# Reading an antibody interface on a DUF1653 protein

The starting design is an antibody Fv whose heavy and light chain loops rest mainly on loops and strands of its target, a DUF1653 domain-containing protein from Candidatus Chromulinivorax destructor. All structures and effects here come from computation, not experiment.

Target sequence: MKAGDTYQHYKGGMYEIIAPVAHHSEDLSEMVVYKALYHAPGFGDNSVWVRPRAMFKESVVIDGKNVLRFKKVGSLSNNTPFVTNVVDAYAQAYGKTK

Starting design: VH: EVQLVESGGGLVQPGGSLRLSCAASGYDIKYHAIHWVRQAPGKGLEWVGYNDLDIGIINYNEKFKGRFTISSDKSKNTAYLQMNSLRAEDTAVYYCSREGYFYAFDYWGQGTLVTVSS VL: DIQMTQSPSSLSASVGDRVTITCRASQAIRNNLAWYQQKPGKAPKLLIYSASTLHTGVPSRFSGSGSGTDFTLTISSLQPEDFATYYCQEGYSLPFTFGQGTKVEIK

Computed backbone of the complex, before any changes:
């Protein structure tokens, strides 16, 4: 998994990886930062999300079948330096609600 | 085989309250959100709201916010619609439906009738 | 709120006819449109999602087209079981909204 990789959620939504690993500053737990490649109702175009890395990579049972929560479907060669956006996205998820 | 079964409909006085249940089987409601949709007699379909247990959000049609509350019990694989301060115009068949691909609703319950009449 | 306007509100047709129903959105919704069939006393049944993708188990005589604001459901050769009310639904913006419905009746 690297920045710019494209994943598909089991409900069909497409996402681009912004940061394959981000660290929660209080407990160092690993997160994935990713961007929707569709209009998310209630969140707009290209909404940015964060999720525990293990949960992003896990398999789930859908209609009796074991499937990946997110399946890799593509790679981009250079989808780089997004450090400012990663910090802003993480702050919005945890920092601003303090 | 995905199934959704609504219950809890009935006759209620204006200003009253009623709680609807949507019991899901054949899948885990954490992974496909349950939406509430209603249909007044002889009318079209109207979206009420949903609870997404995967990302922990609830969204309502603003028309019902404050009077209707959506919740879920993961251990019973069941969604709930609590309706308060009911009015005659809330008379409808209430469906629960499963969110499929791209916010289309791929499975529906049979519906439960709520009648608000004095 | 996005308003979904269906045309016609009703139509009469014979078995074997080609039937076309349109749905217009008050703003662009990309391809986030679904079509449903509803028979009296029954819940709606999903036919098409993402404007043109046929839901599993739906007969191939049903097809959908369009993007942006203008969408079409076509039944290529109407069958007796197709007499029902049809609804479009946008999945683009909250609140999700449905068209007012199109009733397809036997002529």

H: and L: mark the antibody's heavy and light chains, each numbered sequentially; residues without a prefix belong to the target.

H:Tyr31 lies against Tyr10, Val60 and Ile62, while H:Ile55 and H:Ile57 meet Trp49 and Phe43. CDR-H3 covers Lys11, Gly12 and Pro41, and CDR-L3 meets His39 and Pro41. Salt bridges join H:Asp54 to Arg51 and Arg69, H:Arg98 to Asp63, H:Glu99 to Lys11, and L:Arg30 to Asp45.

Each mutant is made from, and compared with, the best design so far, called the parent.

## L:Y92F

Q: Does L:Y92F undermine what the parent already does well?

A: No, it is predicted to keep pace, and the parent stays. This CDR-L3 residue loses its side-chain hydrogen bond to His39 but keeps its packing and backbone hydrogen bond there. The hydroxyl seems dispensable.

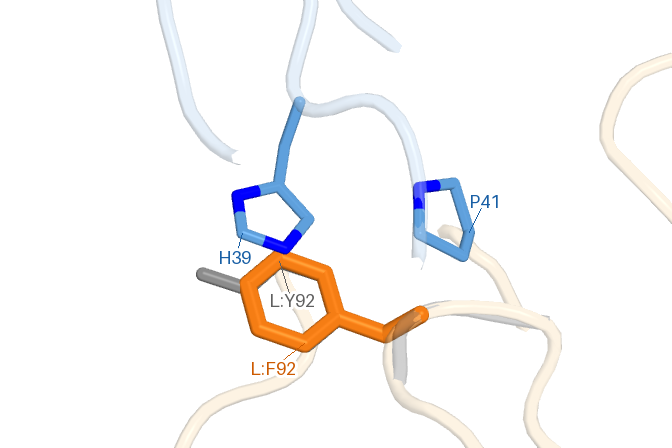
L:Y92F near His39 and Pro41, with the old side chain gray, the new one orange and target residues blue, as in all close-ups. In every panel, a dashed line is a polar contact in that particular model; the description keeps to bonds found in a majority of the models.

## H:Y31I and H:I55K

Q: Would I regret ordering H:Y31I with H:I55K?

A: Not really; predicted binding is about the same, so neither is kept. In CDR-H1, isoleucine preserves tyrosine's contacts with Tyr10, Val60 and Ile62. In CDR-H2, lysine still lies against Trp49, plausibly through its hydrocarbon stem. H:Asp54 gains a hydrogen bond to His9 without evident net benefit.

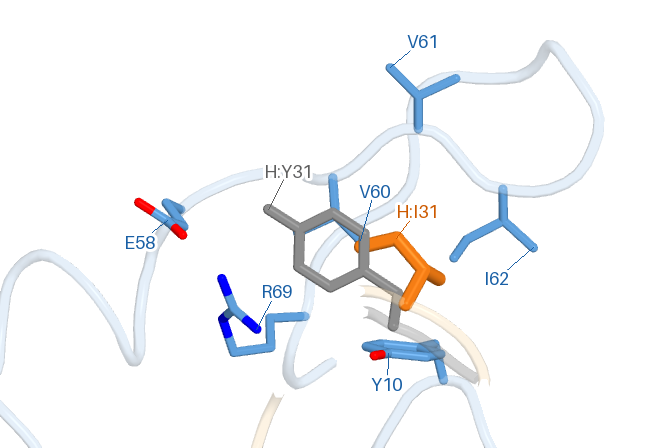
H:Y31I beside Tyr10, Val60 and Ile62.

## H:Y31L and L:R30V

Q: True or false: H:Y31L with L:R30V changes binding very little.

A: False; predicted binding improves greatly, and this mutant becomes the parent. Leucine keeps the same hydrophobic partners and the backbone hydrogen bond to Tyr10. Valine in CDR-L1 gives up the Asp45 salt bridge, the pose shifts, and L:Tyr92 loses its backbone bond to His39. These contacts do not explain the gain, and neither substitution can be credited alone.

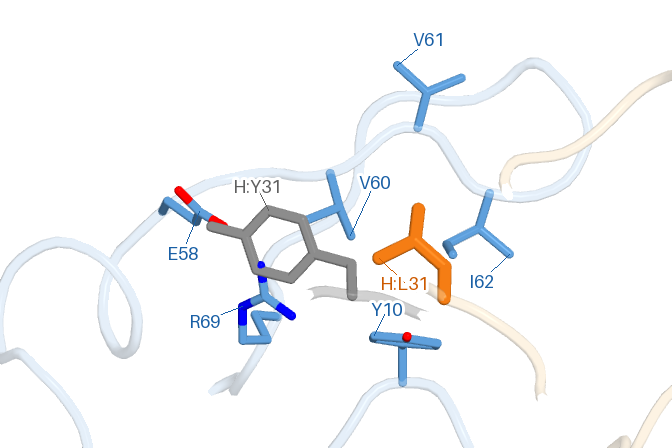
H:Y31L beside Tyr10, Val60 and Ile62.

## H:I57G, H:F102Y and L:S50L

Q: Do H:I57G, H:F102Y and L:S50L undermine the parent's hold?

A: Yes, predicted binding weakens, and all are dropped. Glycine has no side chain to cover Phe43. H:Tyr102 gains hydrogen bonds to the Lys11 and Gly12 backbone and reaches Gly13, but leaves Ala93 and Tyr94. In CDR-L2, leucine loses serine's faint touch on Tyr94. Lost packing may outweigh the new bonds.

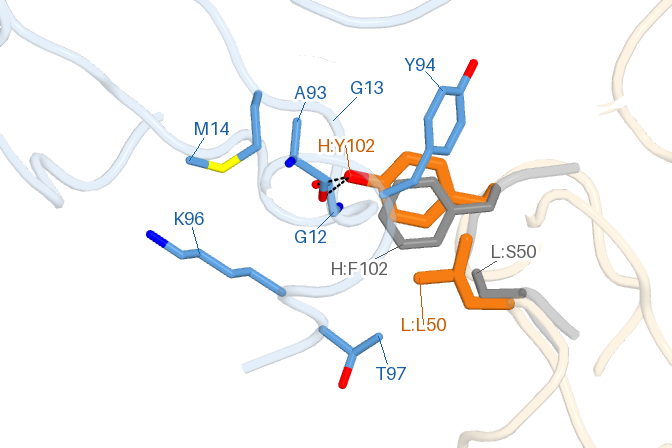
H:F102Y and L:S50L with Gly12, Gly13, Ala93 and Tyr94.

## H:I57Q

Q: Is H:I57Q an order I would regret?

A: Not really; computed binding holds level, and the parent stands. Glutamine rests on Phe43 as isoleucine does, suggesting that a polar side chain is tolerated if it reaches the ring.

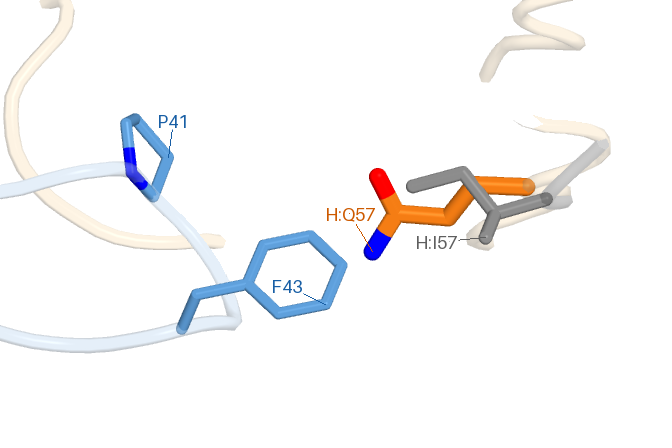
H:I57Q near Pro41 and Phe43.

## H:Y103M, L:N31W and L:T56W

Q: True or false: H:Y103M, L:N31W and L:T56W together change binding very little.

A: False; modelled binding deteriorates, so none is kept. The pose shifts, and methionine still meets Pro41, though without an aromatic face to set against the proline. L:Trp31 merely brushes Tyr90 instead of Tyr94, and L:56 stays clear of the target. The added bulk apparently buys little contact.

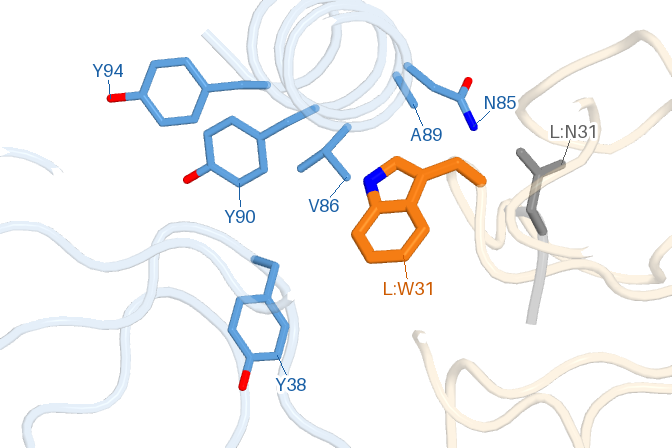
L:N31W near Tyr90 and Tyr94.

## L:Y92L

Q: Does L:Y92L undermine the parent's interface?

A: Yes, binding is predicted to suffer, and tyrosine stays. Leucine still touches His39 but cannot make the side-chain hydrogen bond. Since phenylalanine is tolerated in the starting design, the missing aromatic ring is the likelier cause.

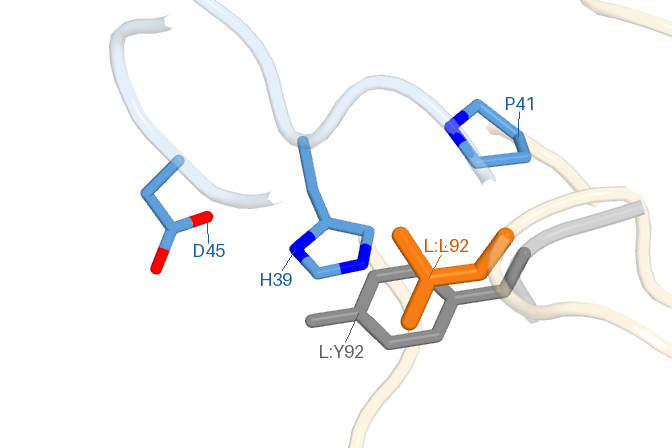
L:Y92L near His39, Pro41 and Asp45.

## H:I57F

Q: Would I regret ordering H:I57F?

A: No, it improves predicted binding and gives us a new parent. The partner is still Phe43, though the pose shifts. A broad ring probably covers this aromatic residue better than isoleucine or glutamine can.

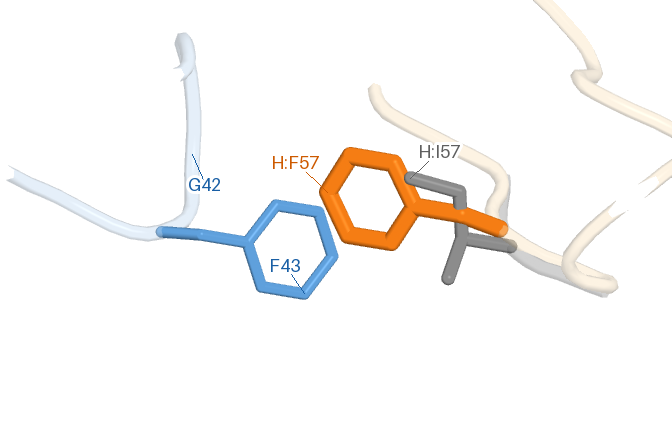
H:I57F beside Gly42 and Phe43.

## H:E99D, H:G100H and H:Y103V

Q: True or false: H:E99D, H:G100H and H:Y103V leave binding much as it is.

A: False; predicted binding deteriorates sharply, and the mutant is discarded. No reliable pose emerges, so we can only reason from the parent. Aspartate shortens the acid that reaches Lys11, histidine adds bulk at a glycine beside that lysine, and valine removes the ring on Pro41. Any of these could unsettle CDR-H3.

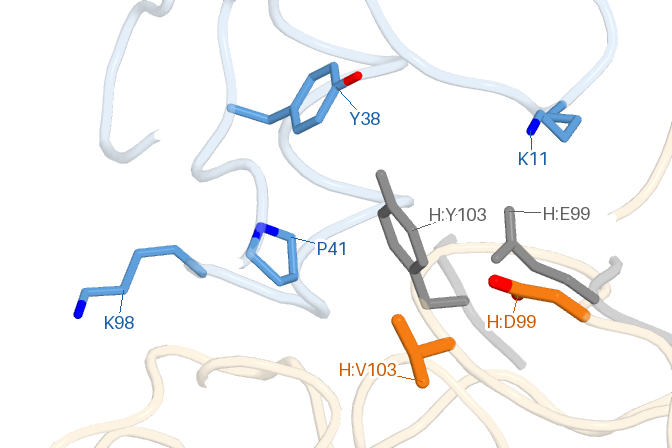
H:Y103V and H:E99D with Lys11, Tyr38 and Pro41.

## H:F57Y, H:Y101L and L:V30R

Q: Do H:F57Y, H:Y101L and L:V30R undermine the parent?

A: No, they keep pace in the prediction, and the parent remains. H:Tyr57 keeps a ring on Phe43, while H:Leu101 holds Lys11 and trades Tyr10 for Tyr90. The pose shifts, and H:Tyr103 reaches Tyr38. L:Arg30 restores the Asp45 salt bridge with no net gain, so that pairing may matter little.

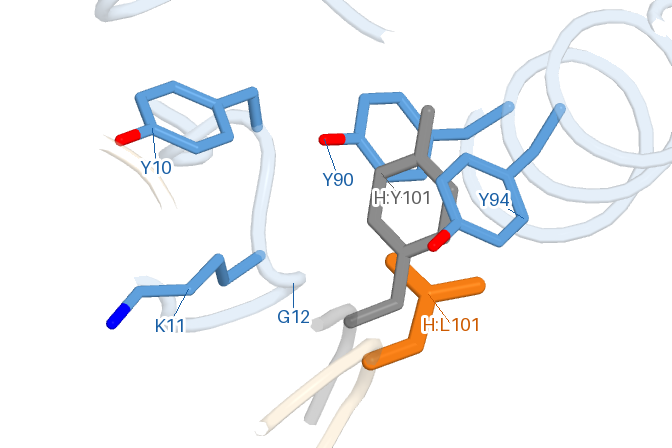
H:Y101L near Tyr10, Lys11 and Tyr90.

## H:G100N, L:S50R and L:F96L

Q: Would I regret ordering H:G100N, L:S50R and L:F96L?

A: Probably; predicted binding gets far worse, and none is kept. The complex cannot be modelled with confidence. Asparagine may crowd Lys11, arginine adds charge at a position with no lasting contact, and leucine takes a ring away from Pro41. Both mutants replacing H:Gly100 fare badly, though neither isolates it.

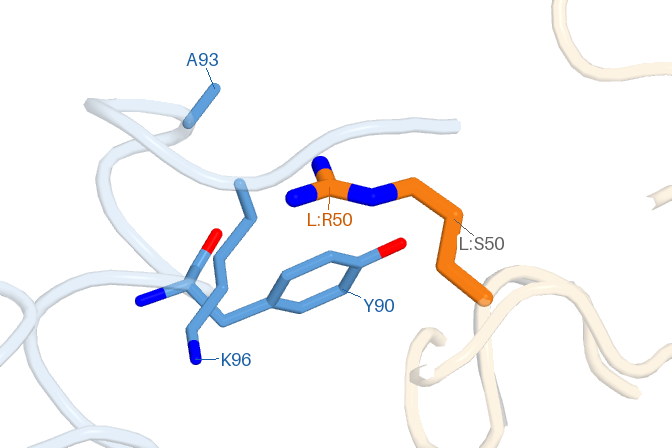
L:S50R laid onto the parent's pose, near Tyr90, Ala93 and Lys96.

## H:F102Y and L:Y92W

Q: True or false: H:F102Y with L:Y92W barely changes binding.

A: False; computed binding declines, so the parent stays. H:Tyr102 keeps the Lys11 backbone bond and adds one to Gly12, while L:Trp92 adds a backbone bond to its packing on His39. The contacts do not account for the decline. H:F102Y now appears in two weaker mutants, but never alone.

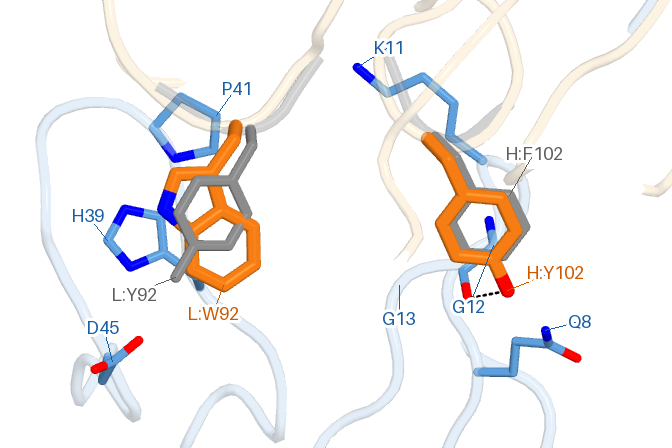
H:F102Y and L:Y92W with Lys11, Gly12 and His39.

## H:D54R, H:I55F and H:F57L

Q: Do H:D54R, H:I55F and H:F57L undermine the parent's grip?

A: Yes, severely by prediction, and all are rejected. With no trustworthy pose, the explanation is inference. Arginine puts positive charge where aspartate pairs with Arg51 and Arg69, inviting repulsion. The other two substitutions reshape the surface that meets Phe43 and Trp49.

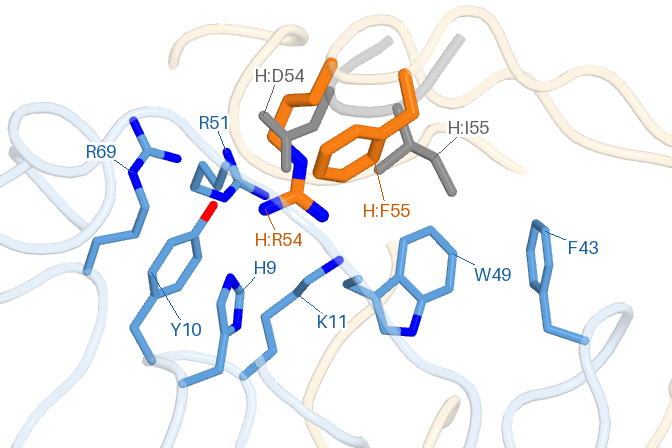
H:D54R and H:I55F laid onto the parent's pose, near Phe43, Trp49, Arg51 and Arg69.

## H:Y101I, H:F102W and L:G91T

Q: Are H:Y101I, H:F102W and L:G91T an order I would regret?

A: No, predicted binding improves, and all three pass into the new parent. H:Ile101 leaves Tyr10 but holds Lys11. H:Trp102 keeps the Lys11 backbone bond and spreads from Gly12 onto Gly13 and Tyr38. L:Thr91, like glycine, only grazes Pro41. As the pose shifts, H:Tyr103 gains Tyr38 and L:Leu94 gains Gly42. A wide indole should suit the flat glycine surface, but its share of the gain is unknown.

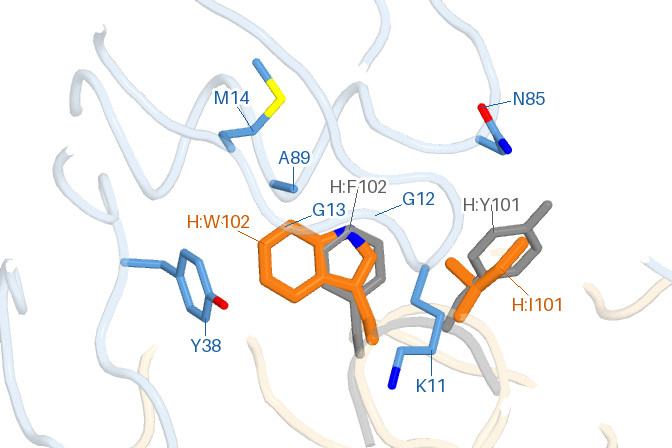
H:F102W and H:Y101I with Lys11, Gly12, Gly13 and Tyr38.

## L:T91V

Q: True or false: L:T91V changes binding very little.

A: True, as modelled, so threonine stays. The similarly shaped valine also just skims Pro41. H:Asp54 loses its salt bridge to Arg69 at no apparent cost.

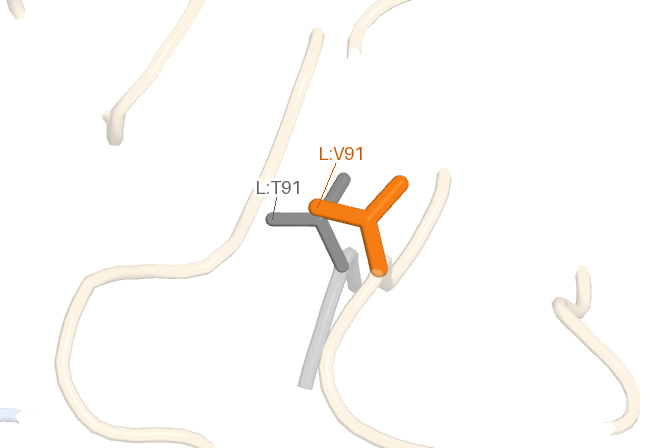
L:T91V, with no target residue close enough to draw.

## H:D52P and H:F57L

Q: Does H:D52P with H:F57L undermine the parent?

A: Yes, predicted binding falls steeply, and both are dropped. Proline loses aspartate's slight contact with Lys11, and leucine no longer holds Phe43. The pose shifts, and H:Asp54 loses both salt bridges. Proline's rigid backbone may distort CDR-H2, although the leucine could contribute too.

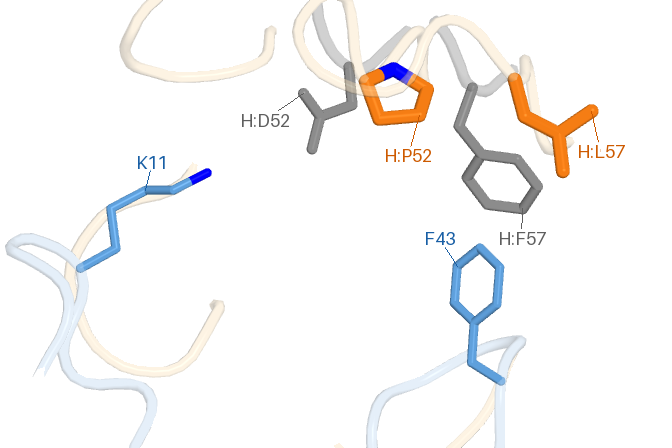
H:F57L and H:D52P with Lys11 and Phe43.

## H:I101V

Q: Would I regret ordering H:I101V?

A: Not really; expected binding is about unchanged, and isoleucine stays. Valine still packs against Lys11, so the extra carbon seems to add little.

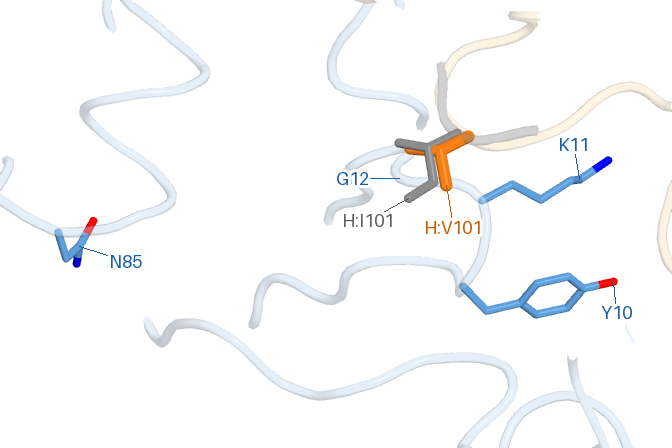
H:I101V near Tyr10, Lys11 and Gly12.

## H:Y27H and H:D54S

Q: True or false: H:Y27H with H:D54S changes binding very little.

A: False; predicted binding deteriorates, and the parent stands. In CDR-H1, histidine loses tyrosine's glancing contact with Asp63. Uncharged serine forfeits both arginine salt bridges and hardly reaches Arg51, which is probably the larger loss.

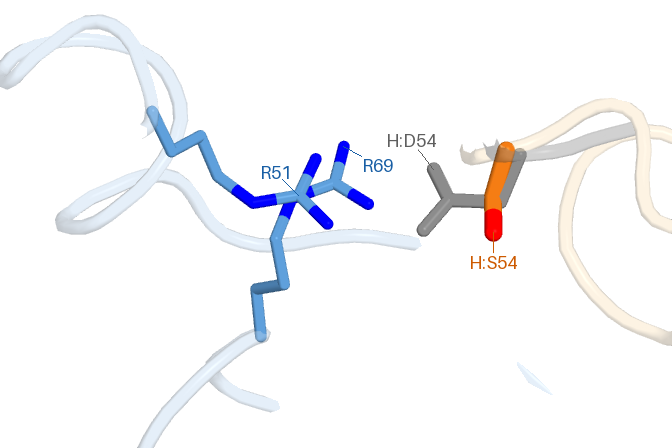
H:D54S beside Arg51 and Arg69.

## What the target wants

The best design carries H:Y31L, H:I57F, H:Y101I, H:F102W, L:R30V and L:G91T. It is predicted to bind far better than the start, with a confidently modelled interface in which L:Val30 now touches Gln92.

Final design: VH: EVQLVESGGGLVQPGGSLRLSCAASGYDIKLHAIHWVRQAPGKGLEWVGYNDLDIGFINYNEKFKGRFTISSDKSKNTAYLQMNSLRAEDTAVYYCSREGIWYAFDYWGQGTLVTVSS VL: DIQMTQSPSSLSASVGDRVTITCRASQAIVNNLAWYQQKPGKAPKLLIYSASTLHTGVPSRFSGSGSGTDFTLTISSLQPEDFATYYCQETYSLPFTFGQGTKVEIK

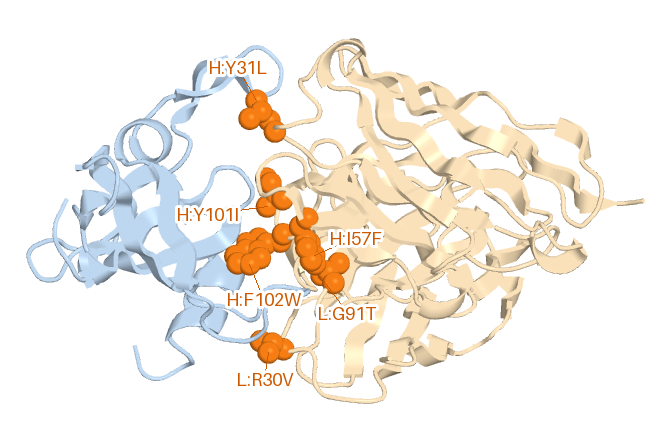
The final complex, with the target pale blue, the binder pale orange and side chains that differ from the start as orange spheres.

The predictions favor aromatic rings at H:57 against Phe43 and at L:92 against His39. The best design also sets H:Trp102 over Gly12, Gly13 and Tyr38, and keeps H:Tyr103 and L:Phe96 around Pro41. Aliphatic side chains serve at H:31, where leucine meets Tyr10, Val60 and Ile62, and at H:101 beside Lys11.

They also favor keeping acids at H:54, facing Arg51 and Arg69, and at H:99, facing Lys11, whereas the salt bridge to Asp45 appears optional. They argue against leucine at L:92 and, on evidence from combined substitutions only, against removing the H:54 acid, placing proline at H:52, enlarging H:Gly100 or stripping the rings from around Pro41. Extra hydrogen bonds alone do not foretell better predicted binding.